# Side-chain preferences of a minibinder at a RICIN domain surface

A tyrosine on a β-strand, set among hydrophobic side chains and near a glycine-rich loop, is the most distinctive residue of this site. The target is a RICIN domain-containing protein from an unclassified Streptomyces, and the binder is a helical miniprotein of 64 residues. All structures and effects on binding described here are computed, and none has been tested experimentally.

Target sequence: MRCPGTYRWLPEHFSGPCITAHGGVRKGAKIDQYRCVGQSNQKWYVEVVDLLEYQIHPAGDTHLCVDLPNYRKGTQPILWNCNGRRNQEFLIGCGGSMRHCQIKPQAGGQHEKCLSVKGGKTADNTPLILWRCNGARDKKFTFR

Starting binder sequence: MDEKKKLGFTDEEIEIYRKFLEKNYEKYKDPKNPEPGFPLAGQLSDKEVKLLKIIWKEIKKEKQ

Each mutant is made from, and compared with, the best design so far, called the baseline. Mutations are always in the binder.

## 1. Leu44→Trp

Leu44, in a binder loop, rests against target Leu52. Leu44→Trp is predicted to have a neutral influence on binding, and the baseline stands. Tryptophan meets the same leucine, and binder Gln43 gains a hydrogen bond to target Gln102. The larger ring apparently finds little extra surface to cover.

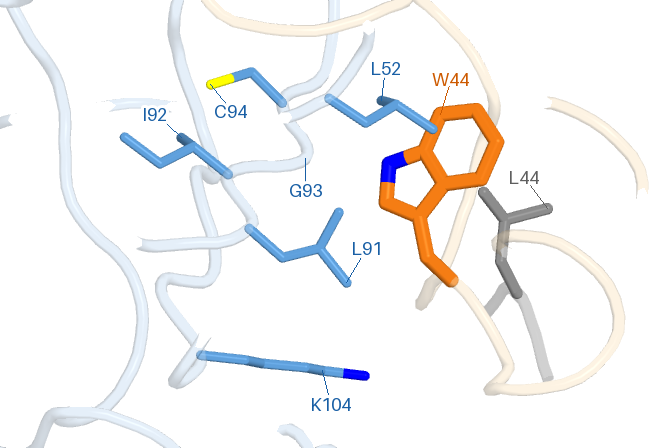
Leu44→Trp near target Leu52, Leu91 and Ile92, with the old side chain gray, the new one orange and target residues blue. The close-ups each come from a single predicted structure, whose polar contacts are dashed; the text follows the consensus of the predictions, so the two can differ.

## 2. Lys53→Thr

Lys53, on the binder's fourth helix, forms a salt bridge with target Glu53 but also lies near the positive charge of target Arg86. One would expect the Lys53→Thr mutant to bind about as tightly as the baseline, which is retained. Threonine makes no lasting target contact, so losing an attraction and a repulsion together may roughly balance out.

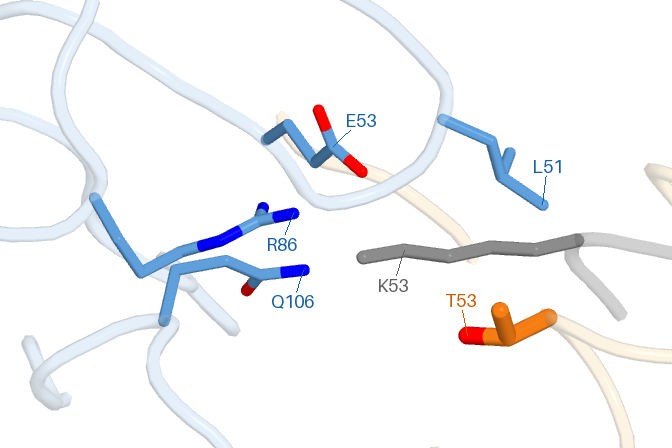
Lys53→Thr with target Glu53, Arg86 and Gln106.

## 3. Pro39→Glu + Lys53→Met

Pro39, in the third helix, only grazes the target's Gly93–Gly95 stretch, while Lys53 pairs with target Glu53. As a result of the two mutations, predicted affinity rises greatly, and this mutant becomes the baseline.

Glu39 lies against target Gly96 and hydrogen-bonds to the backbone of Ser97. Met53 touches target Glu53 without a salt bridge. Binder Pro34 settles against target Tyr7, Val46 and Tyr54, while binder Phe38 leaves target Leu52. Glutamate may anchor the helix in a better position, although this pair alone cannot assign the credit.

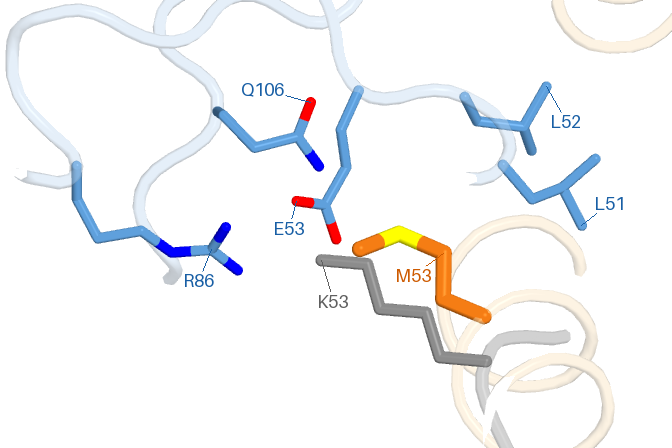
Lys53→Met, one of the paired mutations, with target Glu53, Arg86 and Gln106.

## 4. Asp30→Tyr

Asp30 sits in a binder loop and just brushes target Val48. According to the structural model, Asp30→Tyr decreases binding, so it is discarded. Tyrosine finds no steady partner, and the backbone hydrogen bond from binder Pro31 to target Val48 disappears, as does the Glu39 bond to target Ser97. The cost seems indirect, perhaps through a reshaped loop.

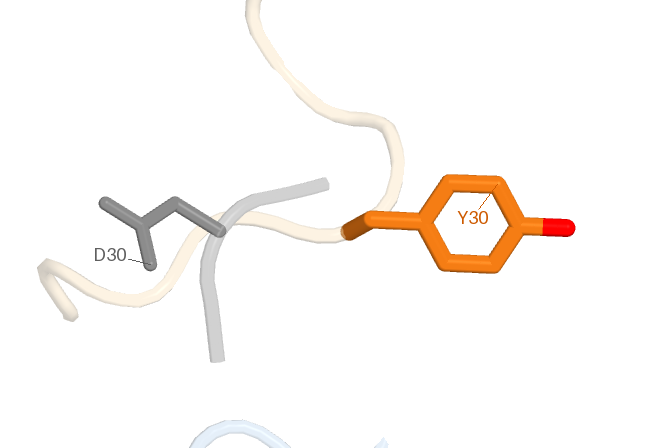
Asp30→Tyr, with no target residue close enough to be drawn.

## 5. Phe38→Leu

In the baseline, Phe38 of the third helix fills a hydrophobic pocket lined by target Val46, Tyr54, Ile92, Cys94, Met98 and Phe143. The prediction for Phe38→Leu is weakened binding, and phenylalanine stays. Leucine preserves the backbone hydrogen bonds to target Tyr54 and Cys94 but misses Val46 and Phe143, suggesting that it underfills the pocket.

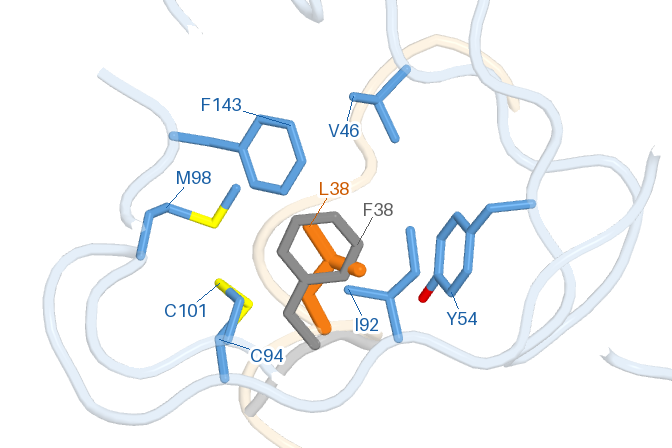
Phe38→Leu among target Val46, Tyr54, Ile92, Met98 and Phe143.

## 6. Pro34→Asn

Pro34, early in the third helix, nestles against target Tyr7, Val46 and Tyr54. Pro34→Asn is predicted to disfavor binding strongly and is rejected. Asparagine hydrogen-bonds to target Tyr7 and the Val46 backbone, but binder Phe38 loses target Phe143 and Glu39 loses its bond to target Ser97. The new polar contacts apparently cannot replace a rigid, nonpolar ring.

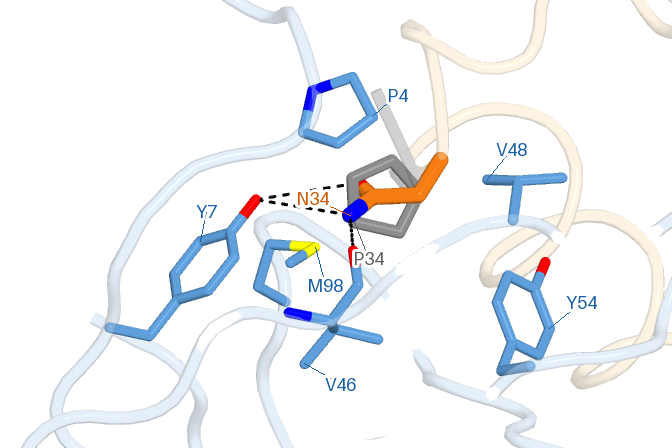
Pro34→Asn with target Tyr7, Val46 and Tyr54.

## 7. Pro31→His + Trp56→Phe

Loop residue Pro31 makes a main-chain hydrogen bond with target Val48. Trp56, on the fourth helix, covers target Leu51 and hydrogen-bonds to Asp50. One would expect this mutant to bind about as tightly as the baseline, so neither mutation is adopted. His31 keeps the main-chain bond and adds another to the Val48 backbone, while Phe56 keeps Leu51 but loses Asp50. Both changes may be minor, or they may offset each other.

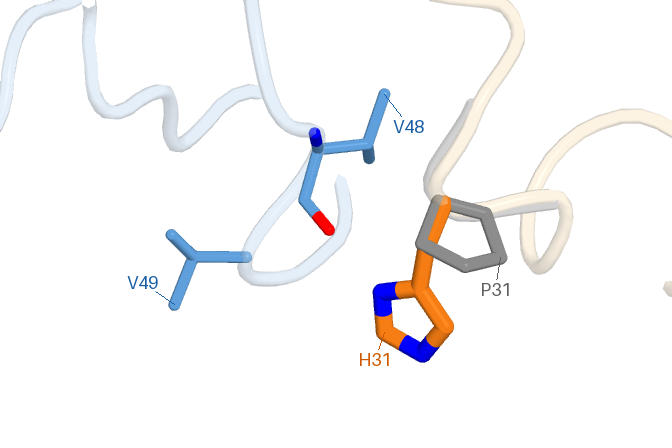
Pro31→His, one of the paired mutations, beside target Val48 and Val49.

## 8. Pro34→Met + Glu35→Asp

Pro34 contacts target Tyr7, Val46 and Tyr54, and its neighbor Glu35 lies against target Met98. With both mutations, much predicted affinity is lost, and the baseline is kept. Met34 touches target Val48 in place of Tyr54, the shorter Asp35 hardly reaches Met98, and binder Pro31 loses its backbone bond. The mutations cannot be separated, but the outcome fits a need for proline's shape beyond simple hydrophobicity.

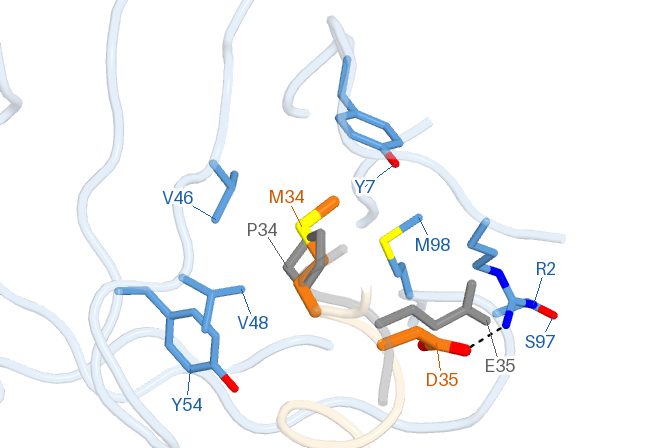
Pro34→Met + Glu35→Asp with target Tyr7, Val46, Tyr54 and Met98.

## 9. Glu39→Leu

Glu39 lies against target Gly96 and hydrogen-bonds to the Ser97 backbone. In the model, Glu39→Leu decreases binding and is not carried forward. Leucine only skims the target's Cys94–Gly96 stretch. A glycine-rich loop offers exposed backbone and little hydrophobic surface, which probably suits a polar side chain better.

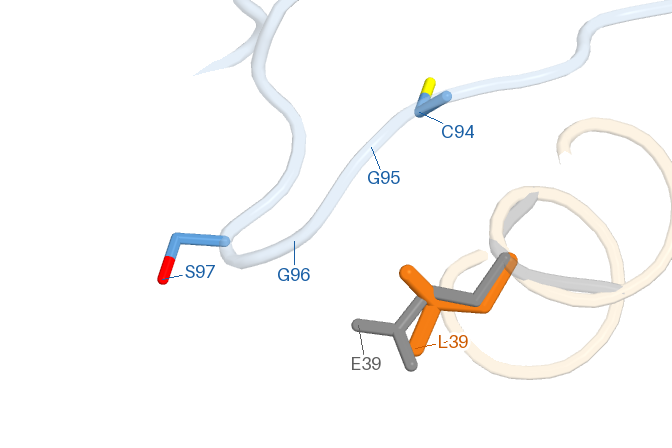
Glu39→Leu beside target Gly95, Gly96 and Ser97.

## 10. Gly37→Asn + Leu44→Phe

Gly37, in the third helix, lies lightly against target Leu52, Tyr54 and Ile92, and Leu44 now only grazes target Leu52. The prediction for the pair is greatly weakened binding, leaving the baseline in place. Asn37 contacts target Leu51 and Tyr54 and bonds to the Leu52 backbone, while Phe44 has no steady partner. Binder Pro34 loses target Tyr54, and Glu39 its bond to target Ser97. A side chain at position 37 may displace the helix, although Phe44 could also contribute.

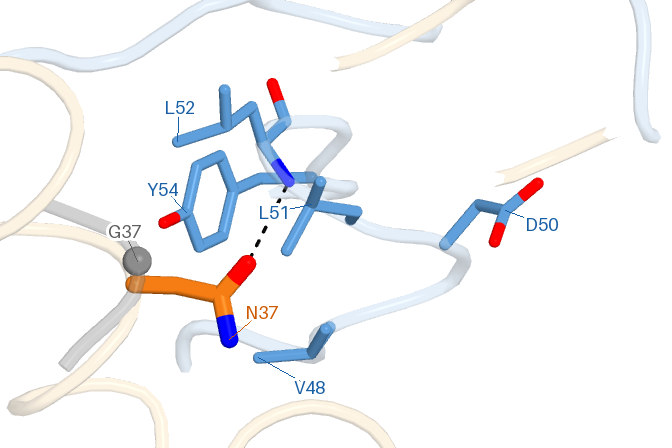
Gly37→Asn, one of the paired mutations, with target Leu51, Leu52 and Tyr54.

## 11. Tyr28→His

Tyr28, on the second helix, rests against target Leu51. Tyr28→His is predicted to disfavor binding strongly, so tyrosine is retained. Histidine scarcely reaches Leu51, binder Leu40 and Val49 both lose target Leu52, and Glu39 loses its bond to target Ser97. The smaller, more polar ring probably loosens the binder's hold around these target leucines.

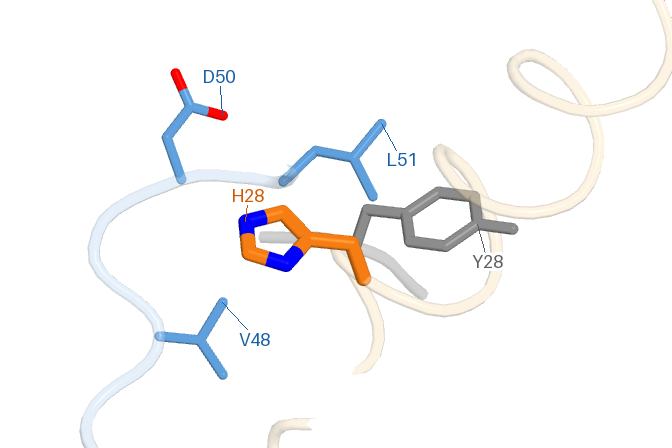
Tyr28→His with target Val48, Asp50 and Leu51.

## 12. Glu35→Leu + Phe38→Leu

Glu35 touches target Met98, and Phe38 occupies the adjoining pocket. One would expect this mutant to bind far more weakly than the baseline, and it is set aside. Leu35 still meets Met98, Leu38 again misses target Val46 and Phe143, and binder Pro34 loses target Tyr7. The drop exceeds that of Phe38→Leu alone, suggesting that Leu35 adds a cost in this combination.

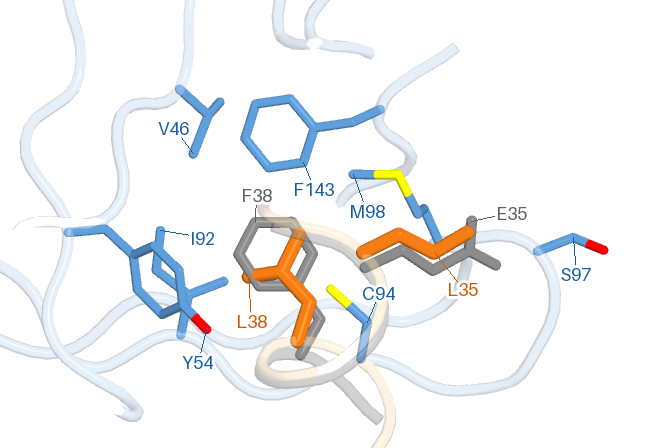
Glu35→Leu + Phe38→Leu with target Val46, Tyr54, Met98 and Phe143.

## 13. Met53→Lys

Met53 lies against target Glu53 with no charge to pair with it. As a result of Met53→Lys, predicted affinity is gained, and this mutant becomes the baseline. Lysine restores the salt bridge and hydrogen-bonds to target Gln106, apparently outweighing the nearby target Arg86. The Gln106 bond was absent at the start, which may explain why threonine was tolerated then. Only Pro39→Glu now differs from the starting binder, so the overall gain belongs to that mutation.

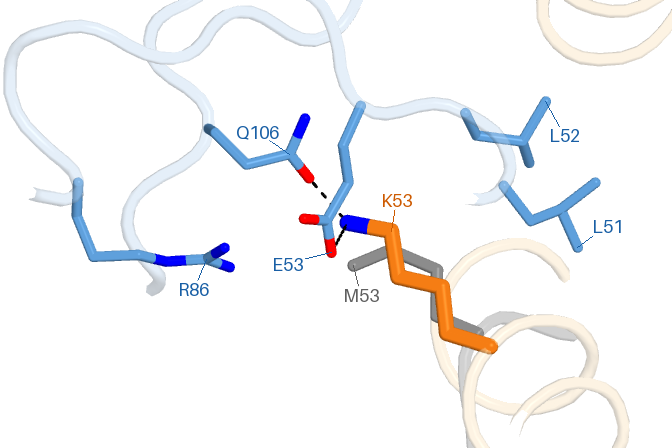
Met53→Lys with target Glu53, Arg86 and Gln106.

## 14. Pro31→Ile + Phe38→Asp

Pro31 bonds through its backbone to target Val48, and Phe38 fills the hydrophobic pocket. According to the model, the pair decreases binding sharply and is rejected. Ile31 loses the backbone bond. Asp38 hydrogen-bonds to target Tyr54 but gives up the pocket's nonpolar contacts, and binder Pro36 displaces Pro34 from target Tyr7 and Val46. A charge replacing the buried ring is a likely cause, though Ile31 may share responsibility.

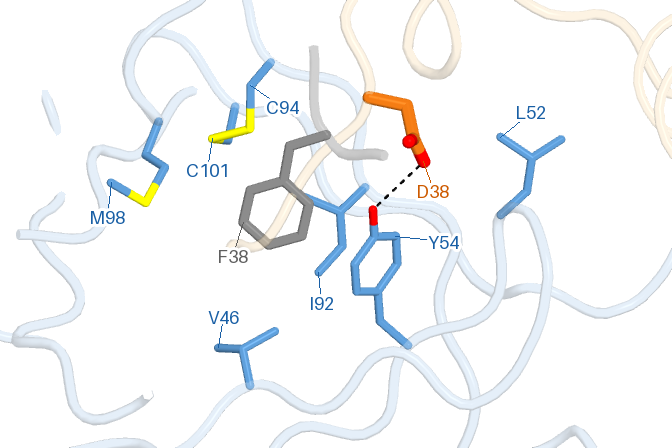
Phe38→Asp, one of the paired mutations, with target Leu52, Tyr54, Ile92 and Cys94.

## 15. Phe38→Tyr

The Phe38 ring reaches across the pocket to target Phe143. The prediction for Phe38→Tyr is greatly weakened binding, and phenylalanine again stays. Tyrosine keeps most of the pocket contacts but exchanges target Phe143 for Tyr7, while binder Glu39 loses its hold on target Gly96 and Ser97. The pocket seems unable to accommodate the hydroxyl without shifting the helix.

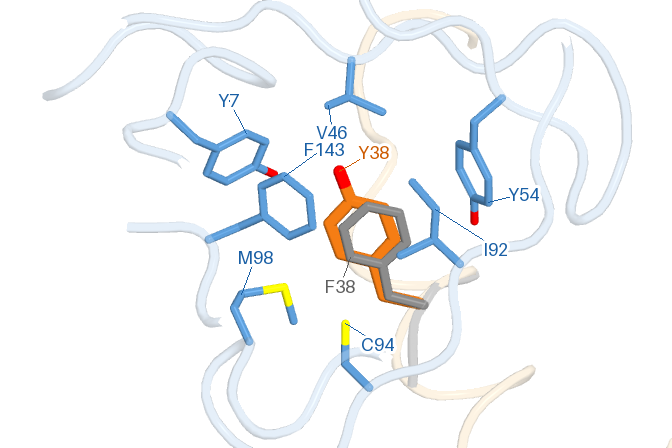
Phe38→Tyr among target Tyr7, Val46, Tyr54, Met98 and Phe143.

## 16. Glu39→Asp

In the current baseline, Glu39 hydrogen-bonds to the backbone of target Gly96, Ser97 and Met98. Glu39→Asp is predicted to have a neutral influence on binding, so glutamate remains. The shorter aspartate only brushes the loop, and the contacts do not explain why this is tolerated. Its negative charge may still suit the nearby backbone amides.

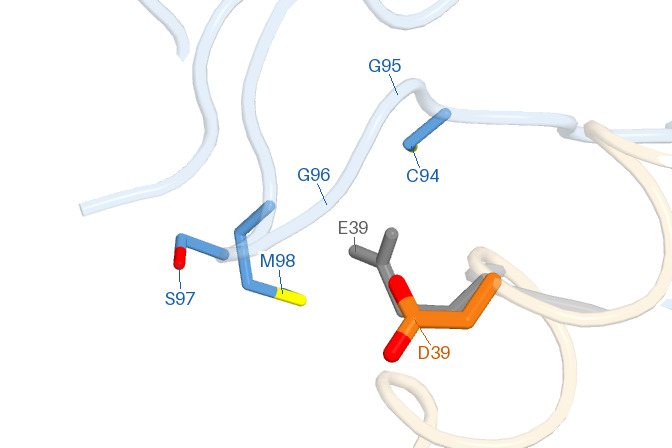
Glu39→Asp beside target Gly96, Ser97 and Met98.

## 17. Lys32→Ile

Lys32, in a binder loop, makes only glancing contact with target Pro4, Gly5 and Tyr45. One would expect the Lys32→Ile mutant to bind about as tightly as the baseline, which stands. Isoleucine settles against Pro4, while binder Glu39 loses contact with target Gly96 and Ser97. The gain and loss may cancel.

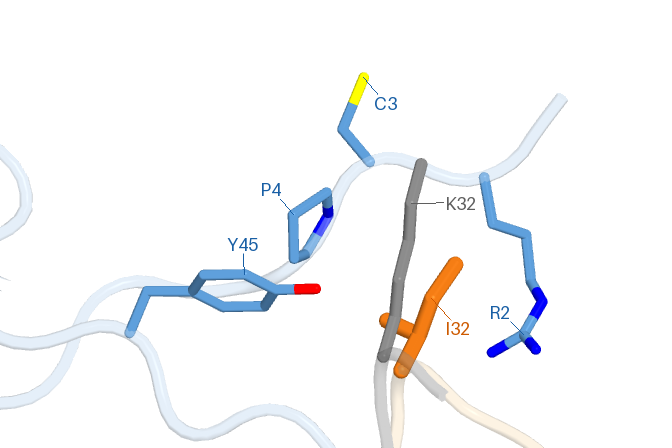
Lys32→Ile near target Pro4 and Tyr45.

## 18. Glu39→Ala + Val49→Ala

Glu39 engages the target's Gly96–Met98 backbone, and Val49, on the fourth helix, contacts target Leu52. With both side chains shortened, predicted affinity is lost, and the baseline is retained. Ala39 only grazes target Cys94, and Ala49 hardly reaches Leu52. Removing the carboxylate, the hydrophobic contact or both could account for the decline.

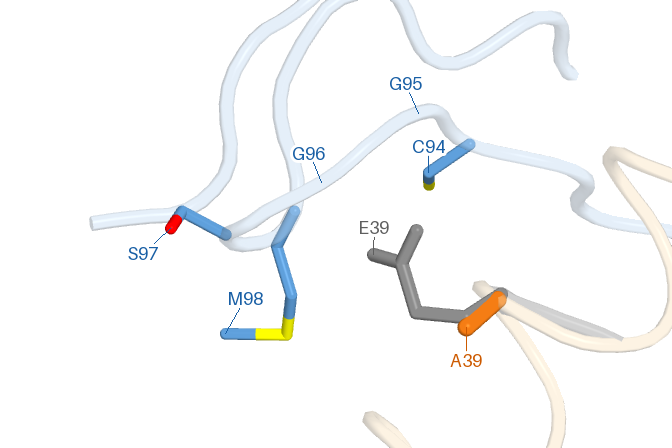
Glu39→Ala, one of the paired mutations, beside target Cys94, Gly96, Ser97 and Met98.

## The resulting design and what the site favors

The best design is mutant 13, which differs from the start only by Pro39→Glu. It is predicted to bind far better than the starting binder, with a confidently modeled interface.

Final binder sequence: MDEKKKLGFTDEEIEIYRKFLEKNYEKYKDPKNPEPGFELAGQLSDKEVKLLKIIWKEIKKEKQ

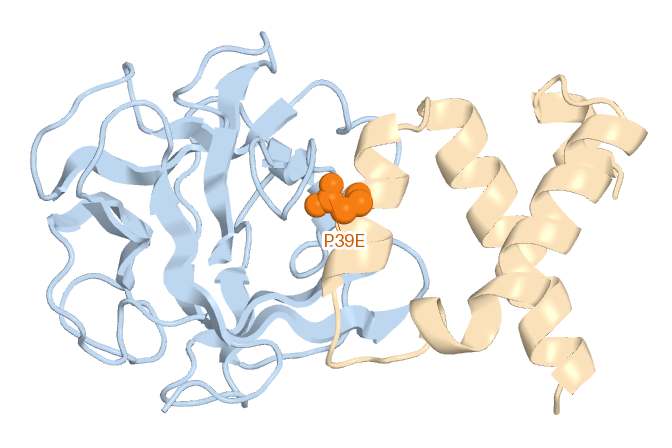
The final complex, with the target pale blue, the binder pale orange and the side chain that differs from the start as orange spheres.

The predictions favor an interface centered on the binder's third helix. Position 38 needs phenylalanine for the pocket around target Tyr54, and position 34 needs proline against target Tyr7, Val46 and Tyr54. Position 39 favors an acidic side chain beside the target's Gly96–Met98 backbone, with aspartate doing about as well as glutamate. Around this center, the models favor binder Tyr28 over target Leu51, and binder Lys53 rather than methionine near target Glu53 and Gln106.

The predictions argue against a smaller or more polar residue at binder position 38, replacing Pro34, a nonpolar residue at 39, histidine at 28 and tyrosine at 30. Keeping binder Glu35, Gly37 and Val49 is prudent, although each was changed only in combination. Positions 32 and 44 appear more tolerant. New hydrogen bonds bring no predicted benefit in the mutants that disturb the fit of Pro34 and Phe38.